# Mutating a nanobody against a DUF488 family protein

The surface this nanobody covers is a largely helical, partly hydrophobic patch, bordered by a strand and loops, on a DUF488 family protein from Nostocales. All structures and binding changes here are computed from predicted interfaces, not measured.

Target sequence: MNNHKDLIKNNTQLTLFTIGHSNNSINKFIELLKANKVLCIVDVRSSPYSKYNQSFTKENLSSELLQHGIEYIWMGDTLGGRRDELENSRGFRQDDKYDSDQKYNTGILELMSVAFSKTTAIMCSEEDPRDCHRHKIIANTLLRNLPKDYKINNVRITHIRASGKLEDASLVQIYFQLSLFG

Starting nanobody: QVQLQESGGGLVQAGGSLRVSCAASGRTYSILQMAWFRQAPGKEREFLAAMNLFNFPDYGDSVRGRFTISRDYAKNSVDLQLDGLRPEDTAVYYCAASTNVDRPRRPEDYAYWGQGTQVTVSS

Backbone model:
Amino acid sequence: MNNHKDLIKNNTQLTLFTIGHSNNSINKFIELLKANKVLCIVDVRSSPYSKYNQSFTKENLSSELLQHGIEYIWMGDTLGGRRDELENSRGFRQDDKYDSDQKYNTGILELMSVAFSKTTAIMCSEEDPRDCHRHKIIANTLLRNLPKDYKINNVRITHIRASGKLEDASLVQIYFQLSLFG
Amino acid sequence: QVQLQESGGGLVQAGGSLRVSCAASGRTYSILQMAWFRQAPGKEREFLAAMNLFNFPDYGDSVRGRFTISRDYAKNSVDLQLDGLRPEDTAVYYCAASTNVDRPRRPEDYAYWGQGTQVTVSS
């Protein structure tokens, strides 16, 4: 039997979880990830350190995740940042916005690459996705603003709540300013 | 910090088939396109095929219809199936990776390279 490429349709479905650590214990956090078979955490915090919950400082978190077979990748240098500061600053040039958008777009592509290879959750500090600007911005990019030539047929983003409840990202109200430009 | 390692080269009779494979390691999520090139003695590196992040193949004119590229995201690998081989296909086959999603065909557009695997086609 010859396998023709026309029997294998595109692999452009994208599935992704989101999760926030808030004041959860590291054990609770890992239980939530295991319940959803998450194999990789992408940390989108621009500053991956927590004074108030040192278990979630990058080095500690990465070590704990590894002990449970979960990969850790920090993408705060591309997917993180203080876009509010850039938008509110007088005198920022068009070049600064262009470079920031290119970094962000590269981060989105790298996130998609991880998510195509294994079950992935993006992580920030806030437990409620409505309180996390990074979750809102990234979710809106993936759900509504991908270039059409990427031909992503289906995007599903699921928020993992501290209770274990799963929420569809399309039910989360999204407020952002940068997506209006692209 | 991406490393590429080719395998699967060797000696094959004309008309035969061979599969070359390329495994990526390191920061593999930064690889947005993987490609195969070849270089015969005395010639420039020739683009053969590429596969982008979204599973769209791009084939060079000389190999269209004979070679098939595939990418396995879980294994971080790219394979090139070589069918209908001729003595003129004798070359070192190189795997390359780009951090750009643009569809580059020039060797200078690729940041990472493997060491190459020899394919020799006898008559």
């Amino acid at each position: 039997m010859n396998n023709h490429k026309d029997l294998i349709k595109n692999n452009t479905q994208l599935t992704l979880f989101t999760i926030g650590h808030s004041n959860n214990s590291i054990n609770k956090f890992i239980e939530l990830l295991k319940a959803n078979k998450v194999l990789c955490i992408v940390d989108v915090r621009s500053s991956p350190y927590s004074k108030y919950n040192q278990s979630f400082t990058k080095e500690n978190l990465s070590s704990e995740l590894l002990q449970h077979g979960i990969e850790y990748i920090w993408m705060g240098d591309t997917l993180g940042g203080r876009r509010d500061e850039l938008e509110n600053s007088r005198g920022f040039r068009q070049d600064d916005k262009y470079d920031s958008d290119q970094k962000y777009n590269t981060g989105i592509l790298e996130l998609m690459s991880v998510a195509f290879s294994k079950t992935t959750a993006i992580m920030c500090s806030e437990e409620d996705p409505r309180d996390c600007h990074r979750h809102k911005i990234i979710a809106n990019t993936l759900l509504r603003n991908l270039p059409k030539d990427y031909k992503i047929n289906n995007v599903r983003i699921t928020h993992i709540r501290a209770s274990g409840k799963l929420e569809d990202a399309s039910l989360v109200q999204i407020y952002f300013q940068l997506s209006l430009f692209g | 910090q991406v490393q590429l390692q080719e395998s699967g080269g060797g000696l094959v009779q004309a008309g035969g088939s061979l599969r070359v494979s390329c495994a990526a390691s390191g920061r593999t999520y930064s690889i947005l396109q993987m490609a195969w090139f070849r270089q015969a003695p005395g010639k420039e590196r020739e683009f053969l095929a590429a596969m982008n992040l979204f599973n769209f193949p791009d084939y060079g004119d000389s190999v269209r219809g004979r070679f098939t590229i595939s990418r396995d995201y879980a294994k971080n690998s790219v394979d090139l199936q070589l069918d209908g081989l001729r003595p003129e296909d004798t070359a070192v086959y190189y795997c390359a990776a780009s951090t750009n999603v643009d569809r580059p065909r020039r060797p200078e557009d690729y940041a990472y390279w493997g060491q190459g695997t020899q394919v020799t086609v006898s008559s």

Residues are numbered sequentially along each chain, with no antibody numbering scheme. The binder meets the target through its three binding loops, with Y29 and L32 in CDR1, L53, F54 and F56 in CDR2, and V101 in CDR3, plus framework Y73. Each variant is built on and compared with the template, the best design up to that point.

## R27→N/I31→A/F56→V/V101→D

After R27→N/I31→A/F56→V/V101→D, how well is the nanobody predicted to bind?

Probably far less well, and no reliable pose emerges. In the template, R27 and I31 graze the target's E110 and S113, F56 lies against its K151, and V101 against its L109. A carboxylate beside that leucine could be costly, but the mutations cannot be judged separately.

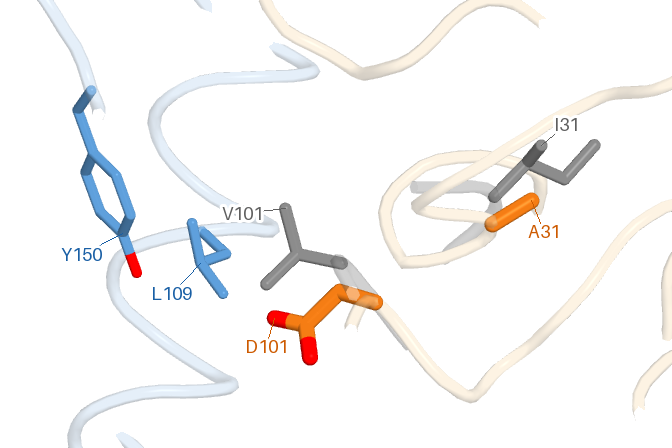
V101→D and I31→A overlaid on the template's pose near target L109 and Y150, with old side chains gray, new ones orange and target residues blue. The close-ups each come from a single predicted structure, whose polar contacts are dashed; a bond that most other predictions lack is treated as absent in the text.

## N55→L

Assuming the N55→L variant were built, would it be expected to beat the template at binding?

Probably not; it would fall short. This CDR2 asparagine only brushes target N11, while leucine settles against target D149 and Y150 in a shifted pose. The binder's F54 gains a backbone hydrogen bond with target K151, but its L53 leaves target L109 and its Y73 leaves target F116. The lost hydrophobic packing may outweigh the gains.

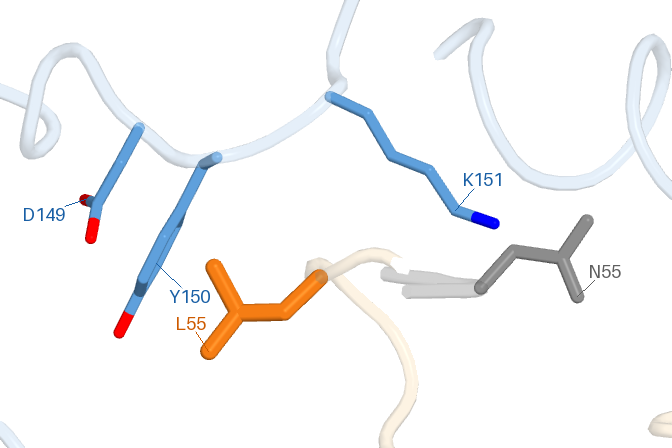
N55→L near target D149, Y150 and K151, with the old binder overlaid on the new pose.

## L32→R

Is L32→R likely to strengthen binding?

No, it probably weakens it greatly. The binder's L32 rests against target L109, a pairing that shields both leucines from water. With arginine the complex cannot be placed reliably, plausibly because a long, charged side chain suits this close nonpolar contact poorly.

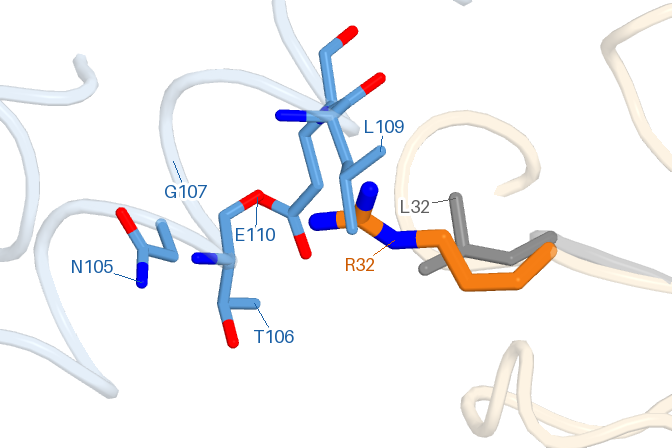
L32→R overlaid on the template's pose near target L109 and E110.

## F54→Y

How does F54→Y alter the way the binder recognises the target?

Recognition is predicted to worsen sharply, leaving no dependable pose. The binder's F54 nestles among target L109, M112, F116, Y150 and I152. Tyrosine adds only a hydroxyl, which suggests that this hydrophobic pocket lacks either the room or a hydrogen-bonding partner for it.

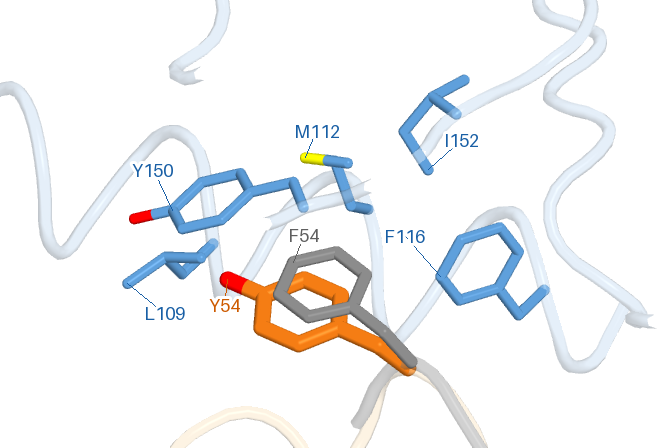
F54→Y overlaid on the template's pose among target L109, M112, F116, Y150 and I152.

## Y29→F/L53→Y/F54→Y/V101→S

If the Y29→F/L53→Y/F54→Y/V101→S variant were made, would it lose grip on the target?

Yes, its grip is expected to loosen greatly, and its placement becomes uncertain. In the template, Y29 lies across target I73, M75, E110 and V114, while L53, F54 and V101 converge on target L109. F54→Y is already damaging alone, so the result says little about the other mutations.

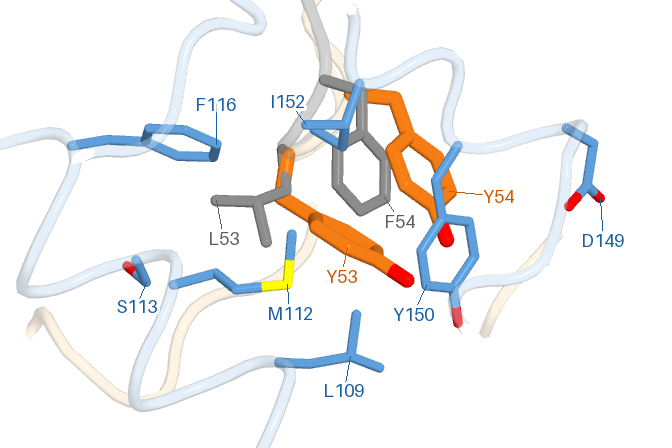
F54→Y and L53→Y overlaid on the template's pose near target L109, M112 and F116.

## Y29→T/S30→H/F56→Q/Y59→D

With Y29→T/S30→H/F56→Q/Y59→D, how well is the nanobody expected to bind?

Probably much more weakly, with no credible pose. Threonine is too short to cover what the binder's Y29 does, and glutamine removes the ring beside target K151. The binder's S30 only skims target E110, and its Y59 has no lasting contact. Losing Y29 is a reasonable suspect, though it is not isolated here.

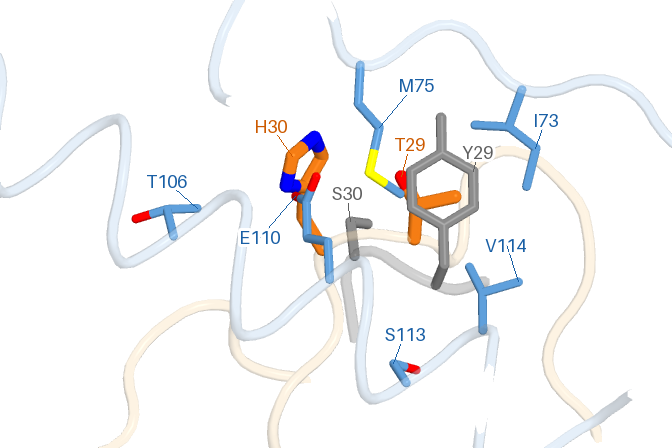
Y29→T and S30→H overlaid on the template's pose near target I73, M75, E110 and V114.

## S30→T/Q33→A/N100→R/A111→P

Would the S30→T/Q33→A/N100→R/A111→P variant outdo the template in predicted binding?

Probably not; it would fall far behind, and no trustworthy pose is found. Apart from S30's light touch on target E110, none of these binder residues steadily meets the target, so contacts do not explain the loss. A change in CDR1 or CDR3 shape is one possibility.

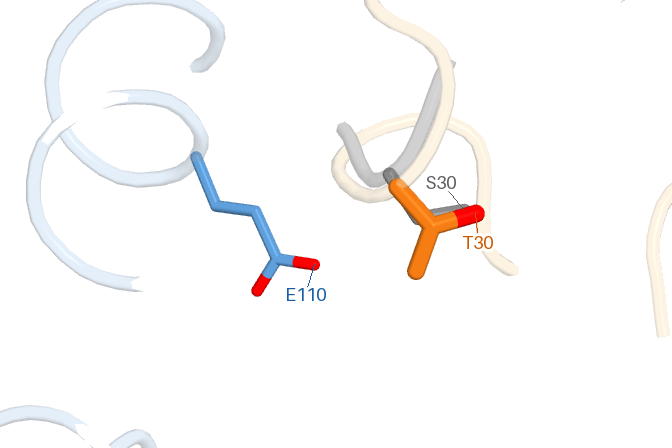
S30→T overlaid on the template's pose beside target E110.

## I31→Q

Is I31→Q expected to make binding stronger?

No, it probably makes it much weaker, and the pose is left unresolved. The binder's I31 scarcely reaches target S113, too little contact to account for this. Its branched, nonpolar side chain may instead support CDR1, where it sits between the contact residues Y29 and L32.

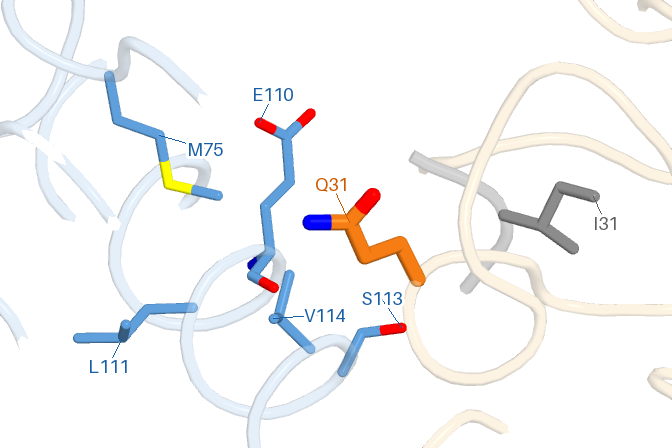
I31→Q overlaid on the template's pose near target E110, S113 and V114.

## F56→I

What does F56→I do to recognition of the target?

Recognition is predicted to improve. Isoleucine lies against target K151 just as phenylalanine does, so the gain involves no new partner. A compact aliphatic group may fit the lysine's hydrocarbon stem better, or suit the CDR2 loop. This variant becomes the template.

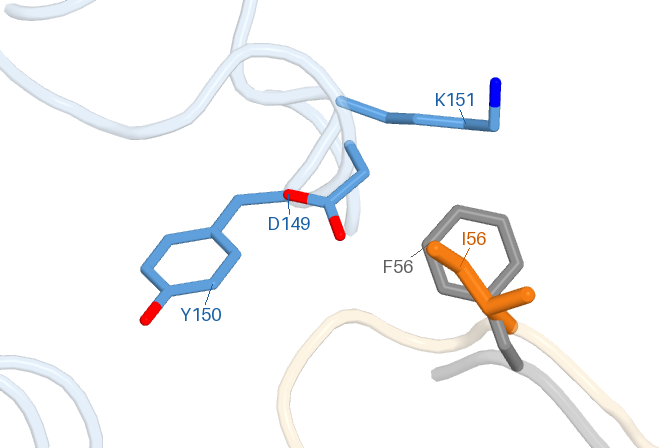
F56→I beside target D149, Y150 and K151.

## N55→L

If N55→L were made on this new template, would the binder lose grip?

No, its predicted grip stays about the same. Here the binder's N55 rests against target N11, and leucine meets both N10 and N11 as the pose shifts. Leucine probably gains little from these polar neighbours, but the earlier packing losses do not recur. The template keeps N55.

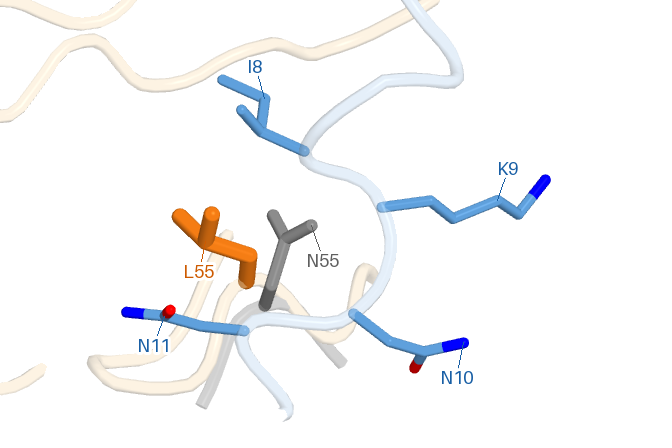
N55→L beside target K9, N10 and N11.

## R27→P/T28→V/S30→T/L53→G

After R27→P/T28→V/S30→T/L53→G, how well is the nanobody predicted to hold the target?

Probably far more poorly, with no convincing pose. The CDR1 residues involved make only glancing contact with target E110 or S113, whereas the binder's L53 sits against L109, S113 and F116. Glycine would remove that packing and proline could reshape CDR1, but neither is tested alone.

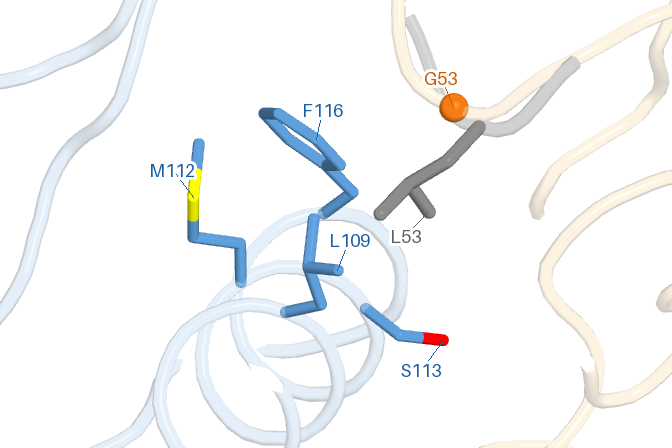
L53→G overlaid on the template's pose near target L109, M112, S113 and F116.

## L32→N/L53→M/F54→W/N55→S

Assuming L32→N/L53→M/F54→W/N55→S were built, would it be predicted to bind better than the template?

Probably not; it would fall well short, and its position on the target is uncertain. Asparagine puts a polar group where L32 meets target L109, and tryptophan may overfill the F54 pocket. The binder's contacts through L53 and N55 are altered too, so blame cannot be assigned.

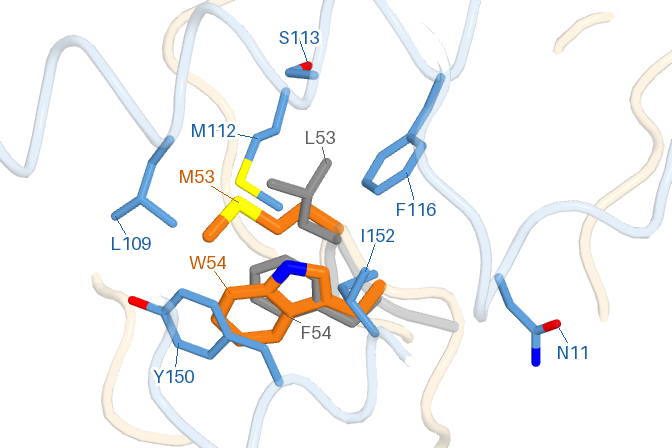
F54→W and L53→M overlaid on the template's pose near target M112, F116, Y150 and I152.

## Y29→K

Is Y29→K likely to tighten binding?

No, it probably weakens it severely, and no stable placement is found. The binder's Y29 spreads over target I73, M75, E110 and V114 and makes a backbone hydrogen bond to S113. Although lysine could in principle pair with E110, this mostly nonpolar patch appears to prefer a broad ring.

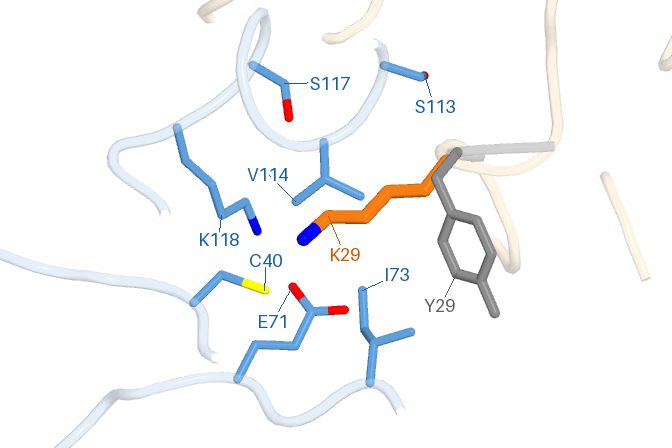
Y29→K overlaid on the template's pose near target I73, S113 and V114.

## F54→M

How does F54→M change recognition of the target?

Recognition is predicted to become much worse. Methionine keeps target F116, Y150 and I152 and adds a backbone hydrogen bond to N11, but loses L109 and M112. As the pose shifts, the binder's L53 reaches target M112, its V101 makes a backbone hydrogen bond to Y150, and its I56 leaves K151. These new contacts apparently cannot replace a rigid ring filling the pocket.

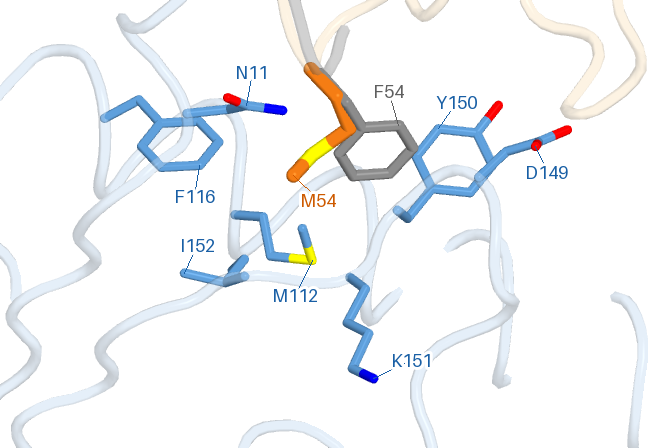
F54→M among target N11, M112, F116, Y150 and I152.

## Q33→A

If the Q33→A variant were made, would its hold on the target slacken?

No, its hold is expected to tighten. Neither glutamine nor alanine at this CDR1 position steadily touches the target, so contacts offer no explanation. The smaller side chain might help the binding loops settle. Q33→A joins F56→I in the template.

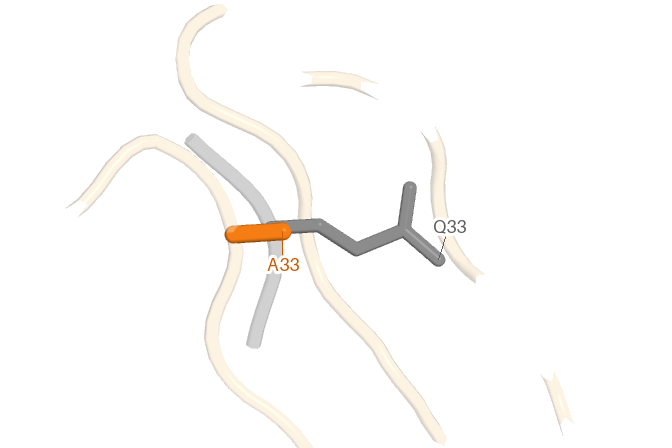
Q33→A, with no target residue close enough to be drawn.

## S30→T/P57→A/N100→K/P104→S

After S30→T/P57→A/N100→K/P104→S, how well is the nanobody expected to bind?

Probably better than before, and the whole set enters the template. T30 grazes target E110 as serine does, while the other positions stay out of steady contact. Removing prolines might relax CDR2 and CDR3, but no single mutation can be credited. With S30→T and Q33→A both accepted, their earlier poor result points to N100→R, A111→P or that particular combination.

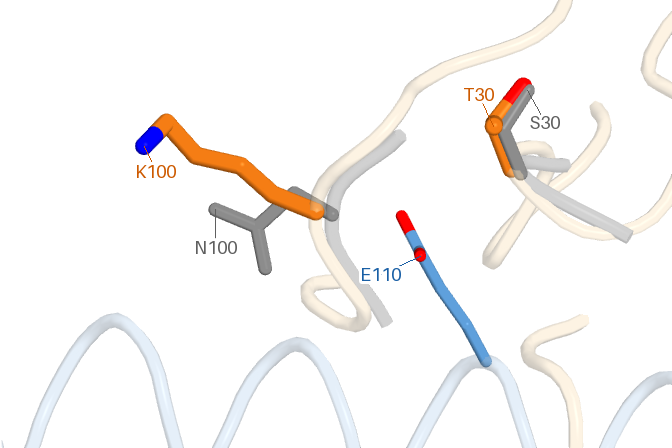
S30→T and N100→K, with target E110 drawn.

## F54→M

Built on this template, would F54→M come out ahead in predicted binding?

Probably not; it would trail by a wide margin. Methionine now keeps target M112 along with F116, Y150 and I152, and again makes a backbone hydrogen bond to N11. Yet it still loses L109, the pose shifts, and the binder's L53 leaves target S113. Being hydrophobic seems insufficient without phenylalanine's shape.

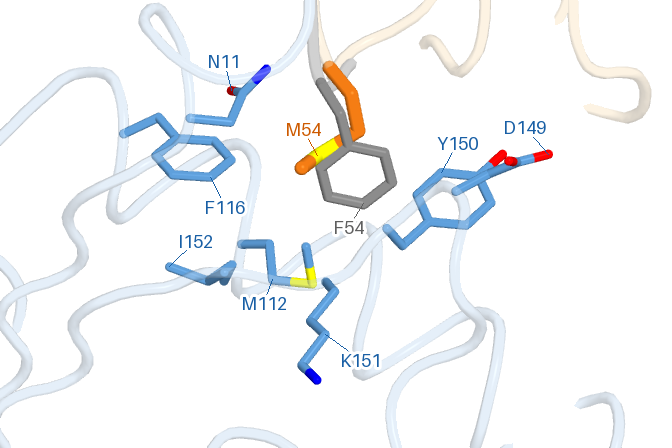
F54→M near target N11, M112, F116, Y150 and I152.

## L32→Y

Is L32→Y likely to improve binding?

No, it probably weakens it considerably. Tyrosine still meets target L109, but the binder's L53 loses its own contact with that residue. The larger ring may crowd the leucine cluster, which, together with L32→R, suggests that size matters here.

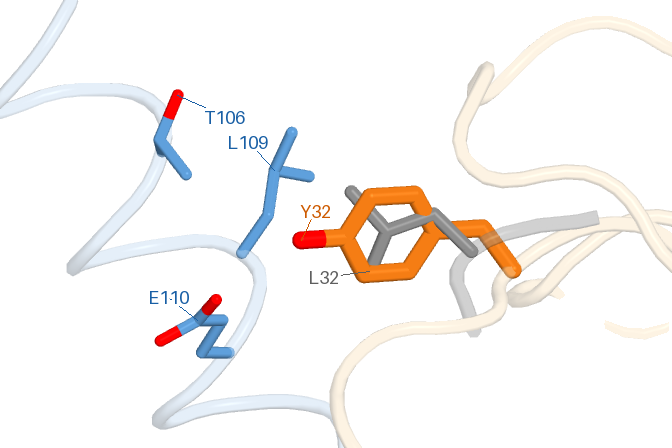
L32→Y beside target T106, L109 and E110.

## The resulting design

The best design overall carries S30→T/Q33→A/F56→I/P57→A/N100→K/P104→S. It is predicted to bind far better than the starting nanobody, and its modelled interface is confident.

Final sequence: QVQLQESGGGLVQAGGSLRVSCAASGRTYTILAMAWFRQAPGKEREFLAAMNLFNIADYGDSVRGRFTISRDYAKNSVDLQLDGLRPEDTAVYYCAASTKVDRSRRPEDYAYWGQGTQVTVSS

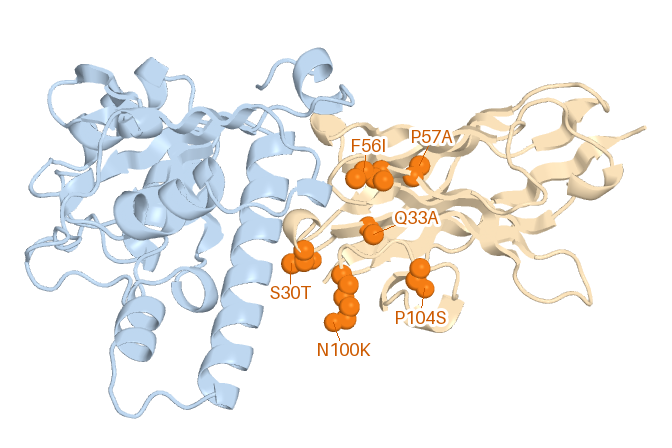
The final complex, with the target pale blue, the binder pale orange and side chains that differ from the start as orange spheres.

## What this target wants from a binder

The predictions favor a closely fitted hydrophobic core. Phenylalanine at binder position 54 fills the pocket of target L109, M112, F116, Y150 and I152, and tyrosine at 29 covers target I73, M75, E110 and V114. The binder's L32, L53 and V101 gather around target L109, with L53 and framework Y73 also meeting F116. Medium-sized aliphatic side chains appear to suit that cluster, although positions 53 and 101 are never changed alone.

At the edges, the predictions favor isoleucine at binder position 56 against target K151, alanine at 33, and keeping I31 despite its slight contact. T30, A57, K100 and S104 are supported only as a set.

They disfavor tyrosine or methionine at binder position 54, arginine or tyrosine at 32, lysine at 29 and glutamine at 31, while leucine at 55 is neutral at best. Predicted gains come from keeping the core side chains and adjusting their surroundings, not from new contacts that displace them.